Scientist: The target is a bacterial acyl carrier protein: MDTRFEQILKSVAELPDEFEILAEQDLREDLDIDSLRLIDVVLGIEEEFNVELGEDALAKAKTAGQLWAEIAAVAAV

The starting nanobody, numbered sequentially, is: QVQLQESGGGLVQPGGSLRLSCAASGRTISGYVASWFRQAPGKEREFVAVAPPTPGRTFYADSVQGRFTVSRDDAKNTVYLQMNSLKPEDTAVYYCAIIERAGRYTYHHYWGQGTQVTVSS

The predicted pose of the binder on its target:
Amino acid sequence: MDTRFEQILKSVAELPDEFEILAEQDLREDLDIDSLRLIDVVLGIEEEFNVELGEDALAKAKTAGQLWAEIAAVAAV
Amino acid sequence: QVQLQESGGGLVQPGGSLRLSCAASGRTISGYVASWFRQAPGKEREFVAVAPPTPGRTFYADSVQGRFTVSRDDAKNTVYLQMNSLKPEDTAVYYCAIIERAGRYTYHHYWGQGTQVTVSS
């Protein structure tokens, strides 16, 4: 996954820089990204990648990999 | 520093409507992300709606999509949440928040005191 995306997750979740973000990790249960932190993640993503994540991305993405897939889908174009 | 005061909460029957207001003072909300969260008894605070600065897009939690509408009036320094087709599951304390960027990927949240919404027959 993109390094900037991983940095956003670690920064918002207050994880160490050496922590490895894996695609299968659950945003809430594995990374402790609750509803409050998820808004901050979305804001960071939209600013860094210059994209607009849809409401579907917030509803569908359970794991880091799923969220990255939503970003990659809109950023590639 | 910003101070937020929610109002418009109350008791309403299922299927009813309420409109919440969040008046900001001390600082203009223009250019900042405004949001609504709620917390039901025994549950974590959860996201409800986001109103980014104009011309930013709004978005909603799945549980309220199609029933709630967030809006803002920057001239009145106020954020609104129109809640329609209310269900008992919407019972919670509703919080207004303003999100300020404090650094790269770092955000500071300013919270209101909350307003109680109770949906019961």

Colleague: Every structure and binding outcome here is a computed prediction, not a measurement.

Scientist: Does predicted binding get worse or better with R104H?

Colleague: Most likely neither, so the starting design remains the template. Arg104 in the binder's CDR3 forms a salt bridge with target Glu48, whereas histidine only grazes Glu48 and Ser11. That bridge seems dispensable.

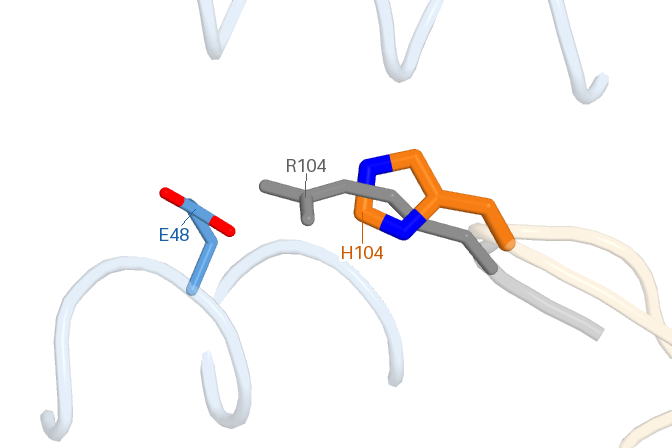
R104H near target Glu48, with the old side chain gray, the new one orange and target residues blue. Each close-up shows one of several predicted models, with close polar atoms joined by dashes; some don't hold up in repeat predictions, and the text doesn't count them.

Scientist: Which is predicted to bind more tightly, P52F or the template?

Colleague: P52F, which becomes the template. Pro52 in CDR2 has no lasting contact, while phenylalanine reaches target Val42 and Leu43. Covering these hydrophobic helix residues probably outweighs losses elsewhere, including binder Phe47's hydrogen bond to target Ser35.

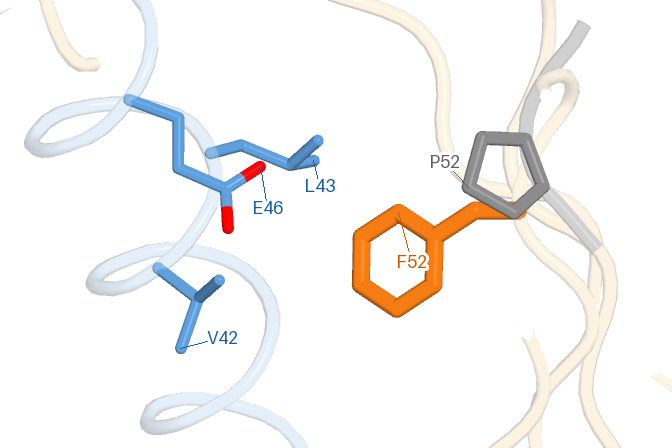
P52F with target Val42, Leu43 and Glu46.

Scientist: Is T106Q expected to bind more tightly than the template?

Colleague: No, predicted binding is essentially unchanged, and the template stays. Either polar side chain at this CDR3 position only brushes target Ser11.

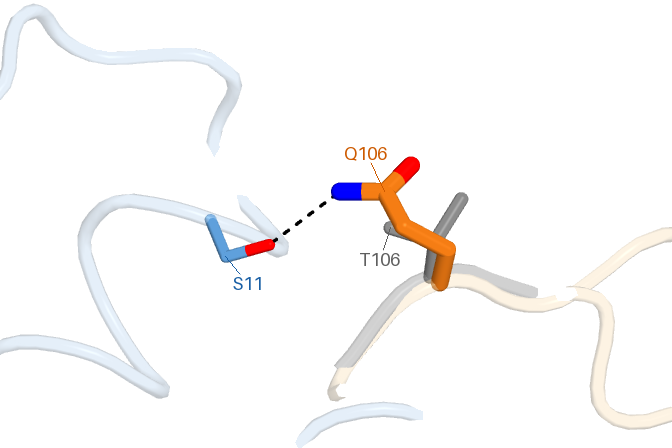
T106Q beside target Ser11.

Scientist: If S35T+R57K+Y107R were built, would it beat the template?

Colleague: Probably not; it is predicted to fall short. Thr35 in CDR1 adds only a glancing contact with target Ile39. Lys57 in CDR2 keeps the salt bridge to target Glu46 but loses the hydrogen bond to Leu53's backbone. Arg107 in CDR3 trades a hydrogen bond to target Gly44's backbone for a salt bridge with Glu47. Those lost bonds may matter, but no single mutation can be blamed.

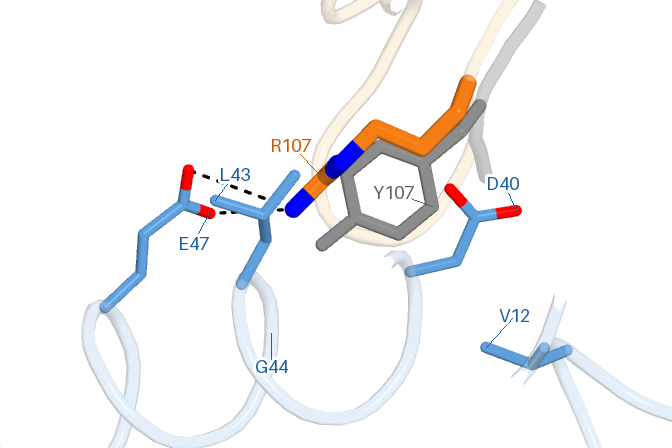
Y107R with target Asp40, Leu43, Gly44 and Glu47.

Scientist: Is G31N predicted to bind worse than the template?

Colleague: No, they're comparable, and the template stays. Neither glycine nor asparagine at this CDR1 position makes steady contact with the target.

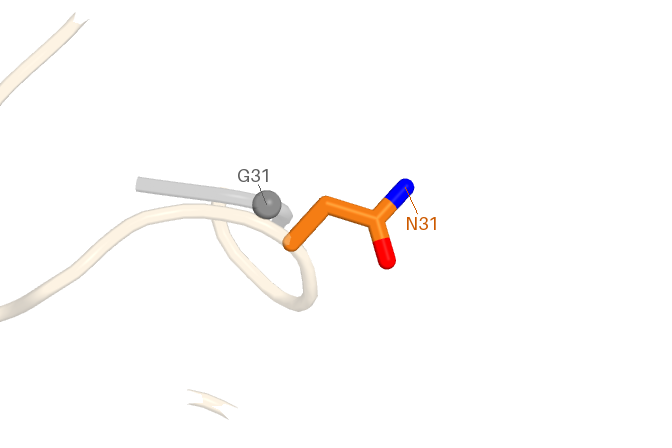
G31N, with no target residue close enough to show.

Scientist: Is V33Q+R57G+Y107T likely to harm binding?

Colleague: Yes, the predicted harm is large, and the design has no reliable placement on the target. In the template, Val33 in CDR1 and Tyr107 both touch target Leu43, while Arg57 pairs with Glu46. Disturbing the hydrophobic contacts and removing the charge together may be too much.

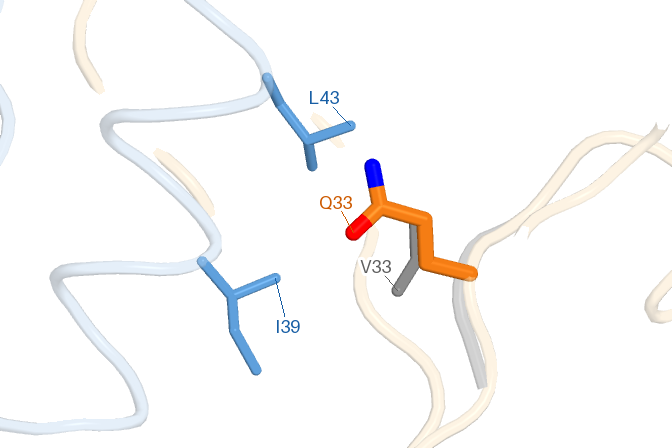
V33Q near target Ile39 and Leu43, laid onto the earlier design's pose.

Scientist: Does Y105N make predicted binding better or worse?

Colleague: Most likely neither, so we keep tyrosine. Tyr105 in CDR3 lies against target Gln7, Ile8 and Ser11 and hydrogen-bonds to Ser11 and Glu48. Asparagine retains only contact with Ser11. New contacts nearby, such as binder Arg101 against target Leu43, may compensate.

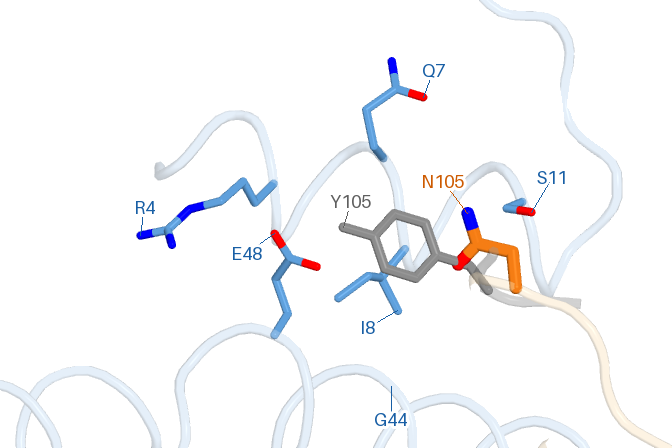
Y105N with target Gln7, Ile8, Ser11 and Glu48.

Scientist: Compare R57G+T58S+F59N with the template: which should bind more tightly?

Colleague: The template, by prediction; the new design's position on the target is uncertain. It gives up Arg57's bonds to target Glu46 and Leu53, and Phe59's ring against Gly54, Glu55 and Leu58. Thr58 only skims target Glu55. The shorter side chains may leave CDR2 with too little hold.

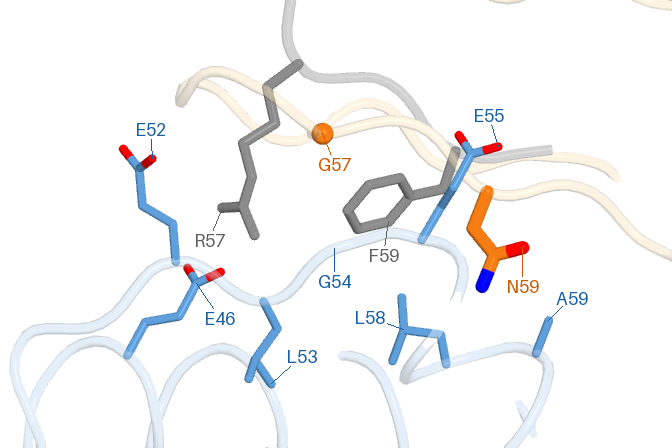
F59N and R57G with target Glu46, Glu52, Leu53, Glu55 and Leu58.

Scientist: Does R57N+F59K+Y107F bind more tightly in the predictions?

Colleague: Yes, and it becomes the template. Lys59 takes over Arg57's salt bridge to target Glu46 and hydrogen bond to Leu53's backbone, while still touching Leu58. Asn57 also hydrogen-bonds to Glu46. Phe107 loses tyrosine's hydrogen bond but nestles against target Val12, Asp40, Leu43 and Gly44. A relocated charge and a more hydrophobic ring could both help, though their shares can't be separated.

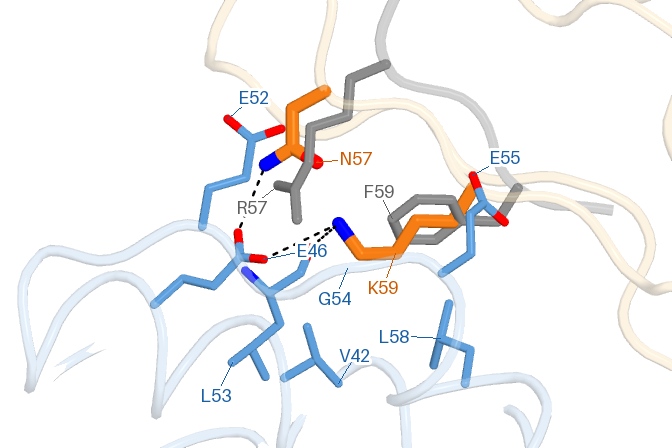
F59K and R57N with target Glu46, Glu52, Leu53 and Leu58.

Scientist: Would N57R+R104H+F107Y be expected to beat that template?

Colleague: Probably not; it is predicted to be weaker. Arg57 forms salt bridges with target Glu46 and Glu52, and Tyr107 hydrogen-bonds to Gly44 and Glu47. But His104 drops the bridge to target Glu48, and contacts with Val12, Ile39 and Val42 are lost. The added polar bonds seem not to repay the lost hydrophobic packing.

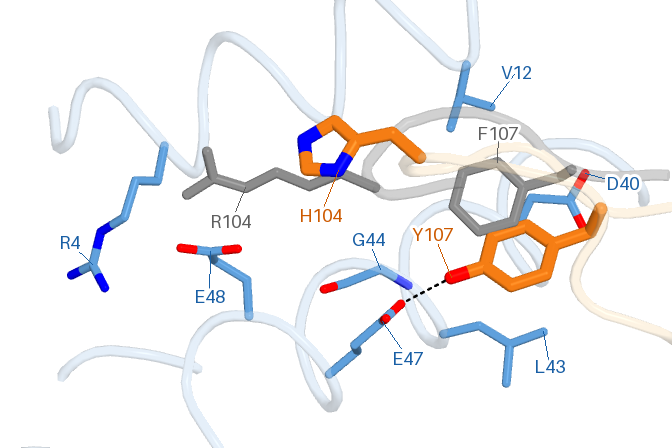
F107Y and R104H with target Val12, Gly44, Glu47 and Glu48.

Scientist: Is K59G worse than the template in predicted binding?

Colleague: Yes, far worse, with no dependable bound arrangement. Glycine removes the side chain that reaches target Glu46, Leu53 and Leu58, suggesting that Lys59 anchors CDR2 in this template.

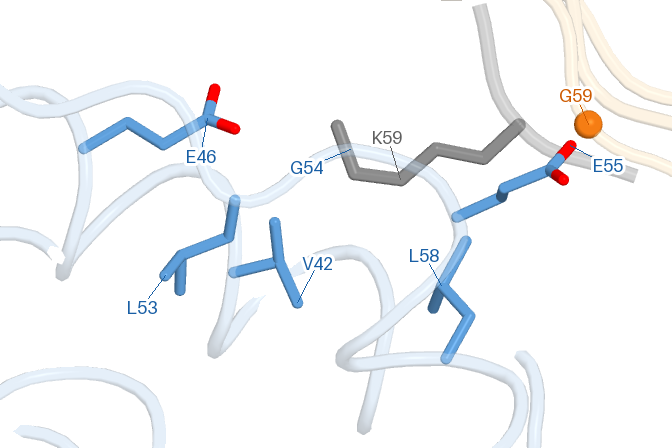
K59G with target Glu46, Leu53 and Leu58.

Scientist: Is F107N likely to be harmful?

Colleague: Yes, predicted binding weakens. Asparagine hydrogen-bonds to target Asp40 but loses Val12, Leu43 and Gly44, and binder Arg101 loses its bridge to target Glu48. This largely nonpolar patch appears to prefer a broad ring to a small polar group.

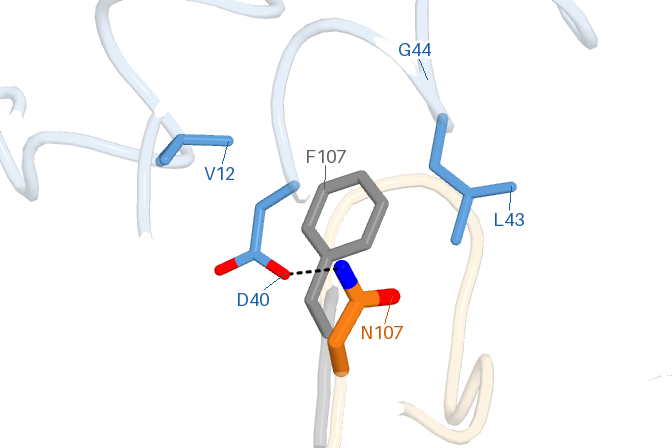
F107N with target Val12, Asp40, Leu43 and Gly44.

Scientist: Does N57D+K59W+H109Y improve or worsen predicted binding?

Colleague: It is much worse, most likely, and the model can't place it convincingly. Asp57 brings negative charge to a position facing target Glu46 and Glu52, and Trp59 cannot form lysine's salt bridge. Tyr109 replaces a CDR3 histidine that touches target Leu36 and hydrogen-bonds to Asp40. Any of these could contribute.

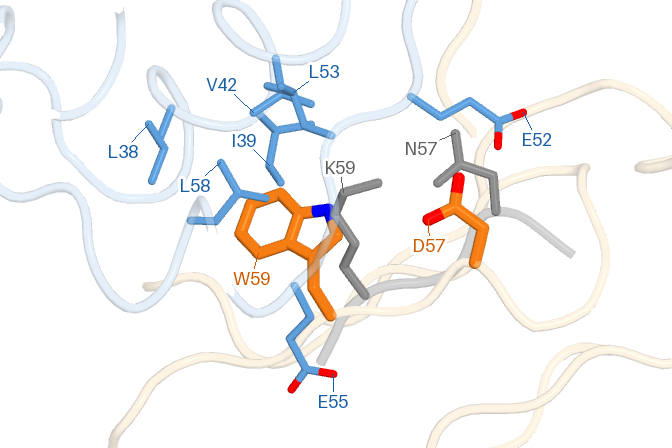
K59W and N57D with target Val42, Glu52, Leu53 and Leu58.

Scientist: Between V33I and the template, which is the tighter predicted binder?

Colleague: The template, by a wide margin; V33I yields no trustworthy complex. Val33 rests against target Leu43, and isoleucine adds just one carbon. The space may be tight, but the contacts don't explain so large a drop.

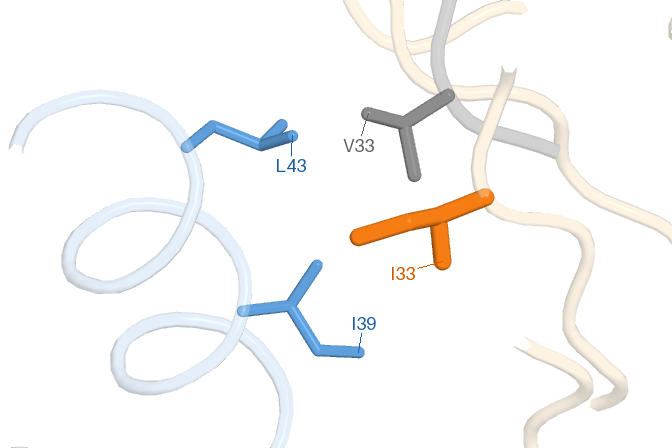
V33I with target Ile39 and Leu43.

Scientist: Is Y105I predicted to bind more tightly?

Colleague: No, much more weakly, and how it would sit is unclear. It removes the ring lying against target Gln7, Ile8 and Ser11. Since asparagine is tolerated in an earlier template, ring loss alone is an incomplete explanation. Isoleucine's branching near the backbone might disturb the loop, or the newer template might depend more on tyrosine.

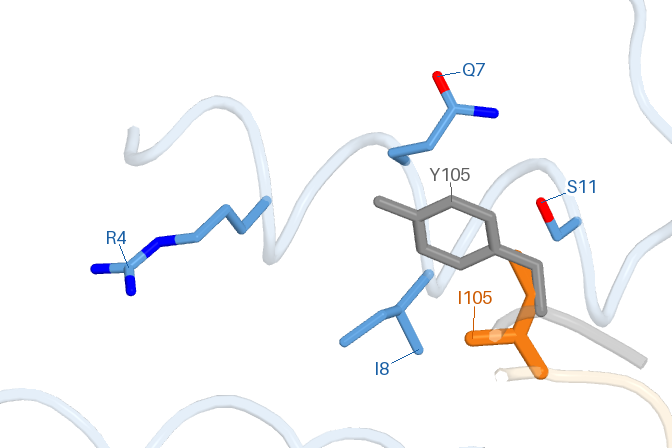
Y105I with target Gln7, Ile8 and Ser11.

Scientist: If N57H were made, would it outdo the template?

Colleague: Probably not; the prediction is weaker binding. Histidine keeps asparagine's hydrogen bond to target Glu46 and contact with Glu52. However, binder Phe37 and Val50 lose target Ile39, and binder Phe52 loses target Val42. The same losses accompany the design restoring Arg57, so a larger residue here may shift the binder once Lys59 is present.

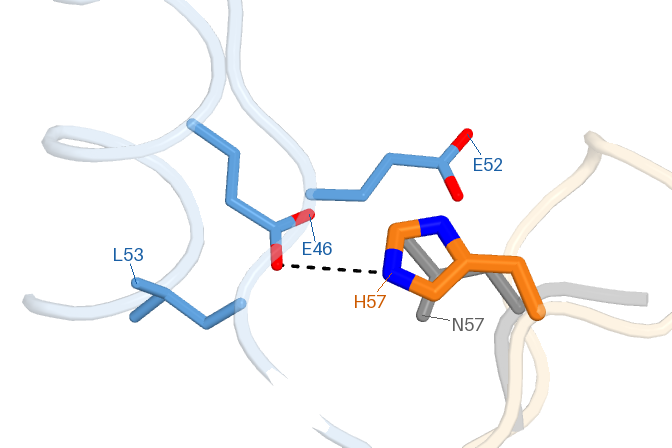
N57H with target Glu46, Glu52 and Leu53.

Scientist: Is H108K predicted to bind worse than the template?

Colleague: No, better, and it is carried forward. Neither residue at this CDR3 position makes steady target contact. Elsewhere, binder Phe52 gains contact with target Glu46, binder Lys59 with target Val42, and binder Tyr60 forms a backbone hydrogen bond with target Glu55. Extra positive charge may suit this acidic target, but any such effect is indirect.

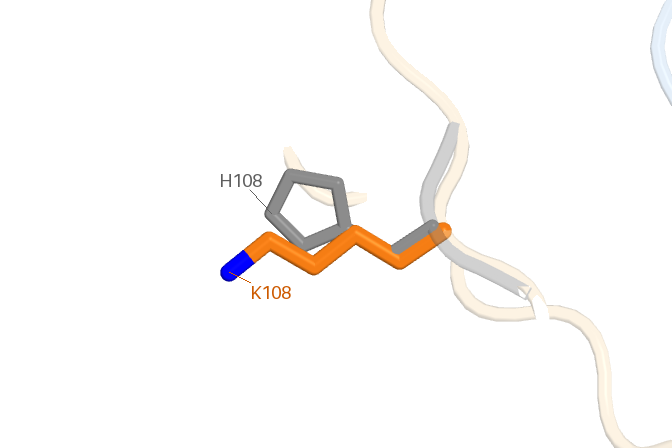
H108K, with no target residue near enough to draw.

Scientist: Which design is best overall?

Colleague: That last one, P52F+R57N+F59K+Y107F+H108K relative to the start. It has a confidently modelled interface and far better predicted binding: QVQLQESGGGLVQPGGSLRLSCAASGRTISGYVASWFRQAPGKEREFVAVAFPTPGNTKYADSVQGRFTVSRDDAKNTVYLQMNSLKPEDTAVYYCAIIERAGRYTFKHYWGQGTQVTVSS

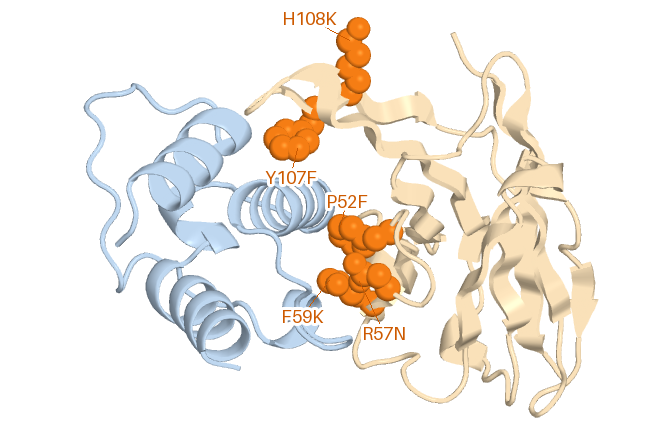
The final complex, with the target pale blue, the binder pale orange and side chains differing from the start as orange spheres.

Scientist: What does this target want from a binder?

Colleague: The predictions favor hydrophobic cover for the target helix bearing Leu36, Ile39, Val42 and Leu43. The binder supplies it through Phe52, Phe107, a compact Val33 and Ile99, supported by framework Phe37, Phe47 and Trp111.

Around that patch, they favor positive or hydrogen-bonding side chains facing the target's acids: binder Lys59 and Asn57 at Glu46, Arg101 at Glu47 and Glu48, and His109 at Asp40. Binder Lys108 appears to help without direct contact, while positions 31, 104 and 106 tolerate the substitutions tried.

They disfavor removing the side chain at binder position 59, enlarging 57 alongside Lys59, placing isoleucine at 33 or 105, and putting a small polar residue at 107. Above all, they argue against trading hydrophobic packing for extra polar bonds.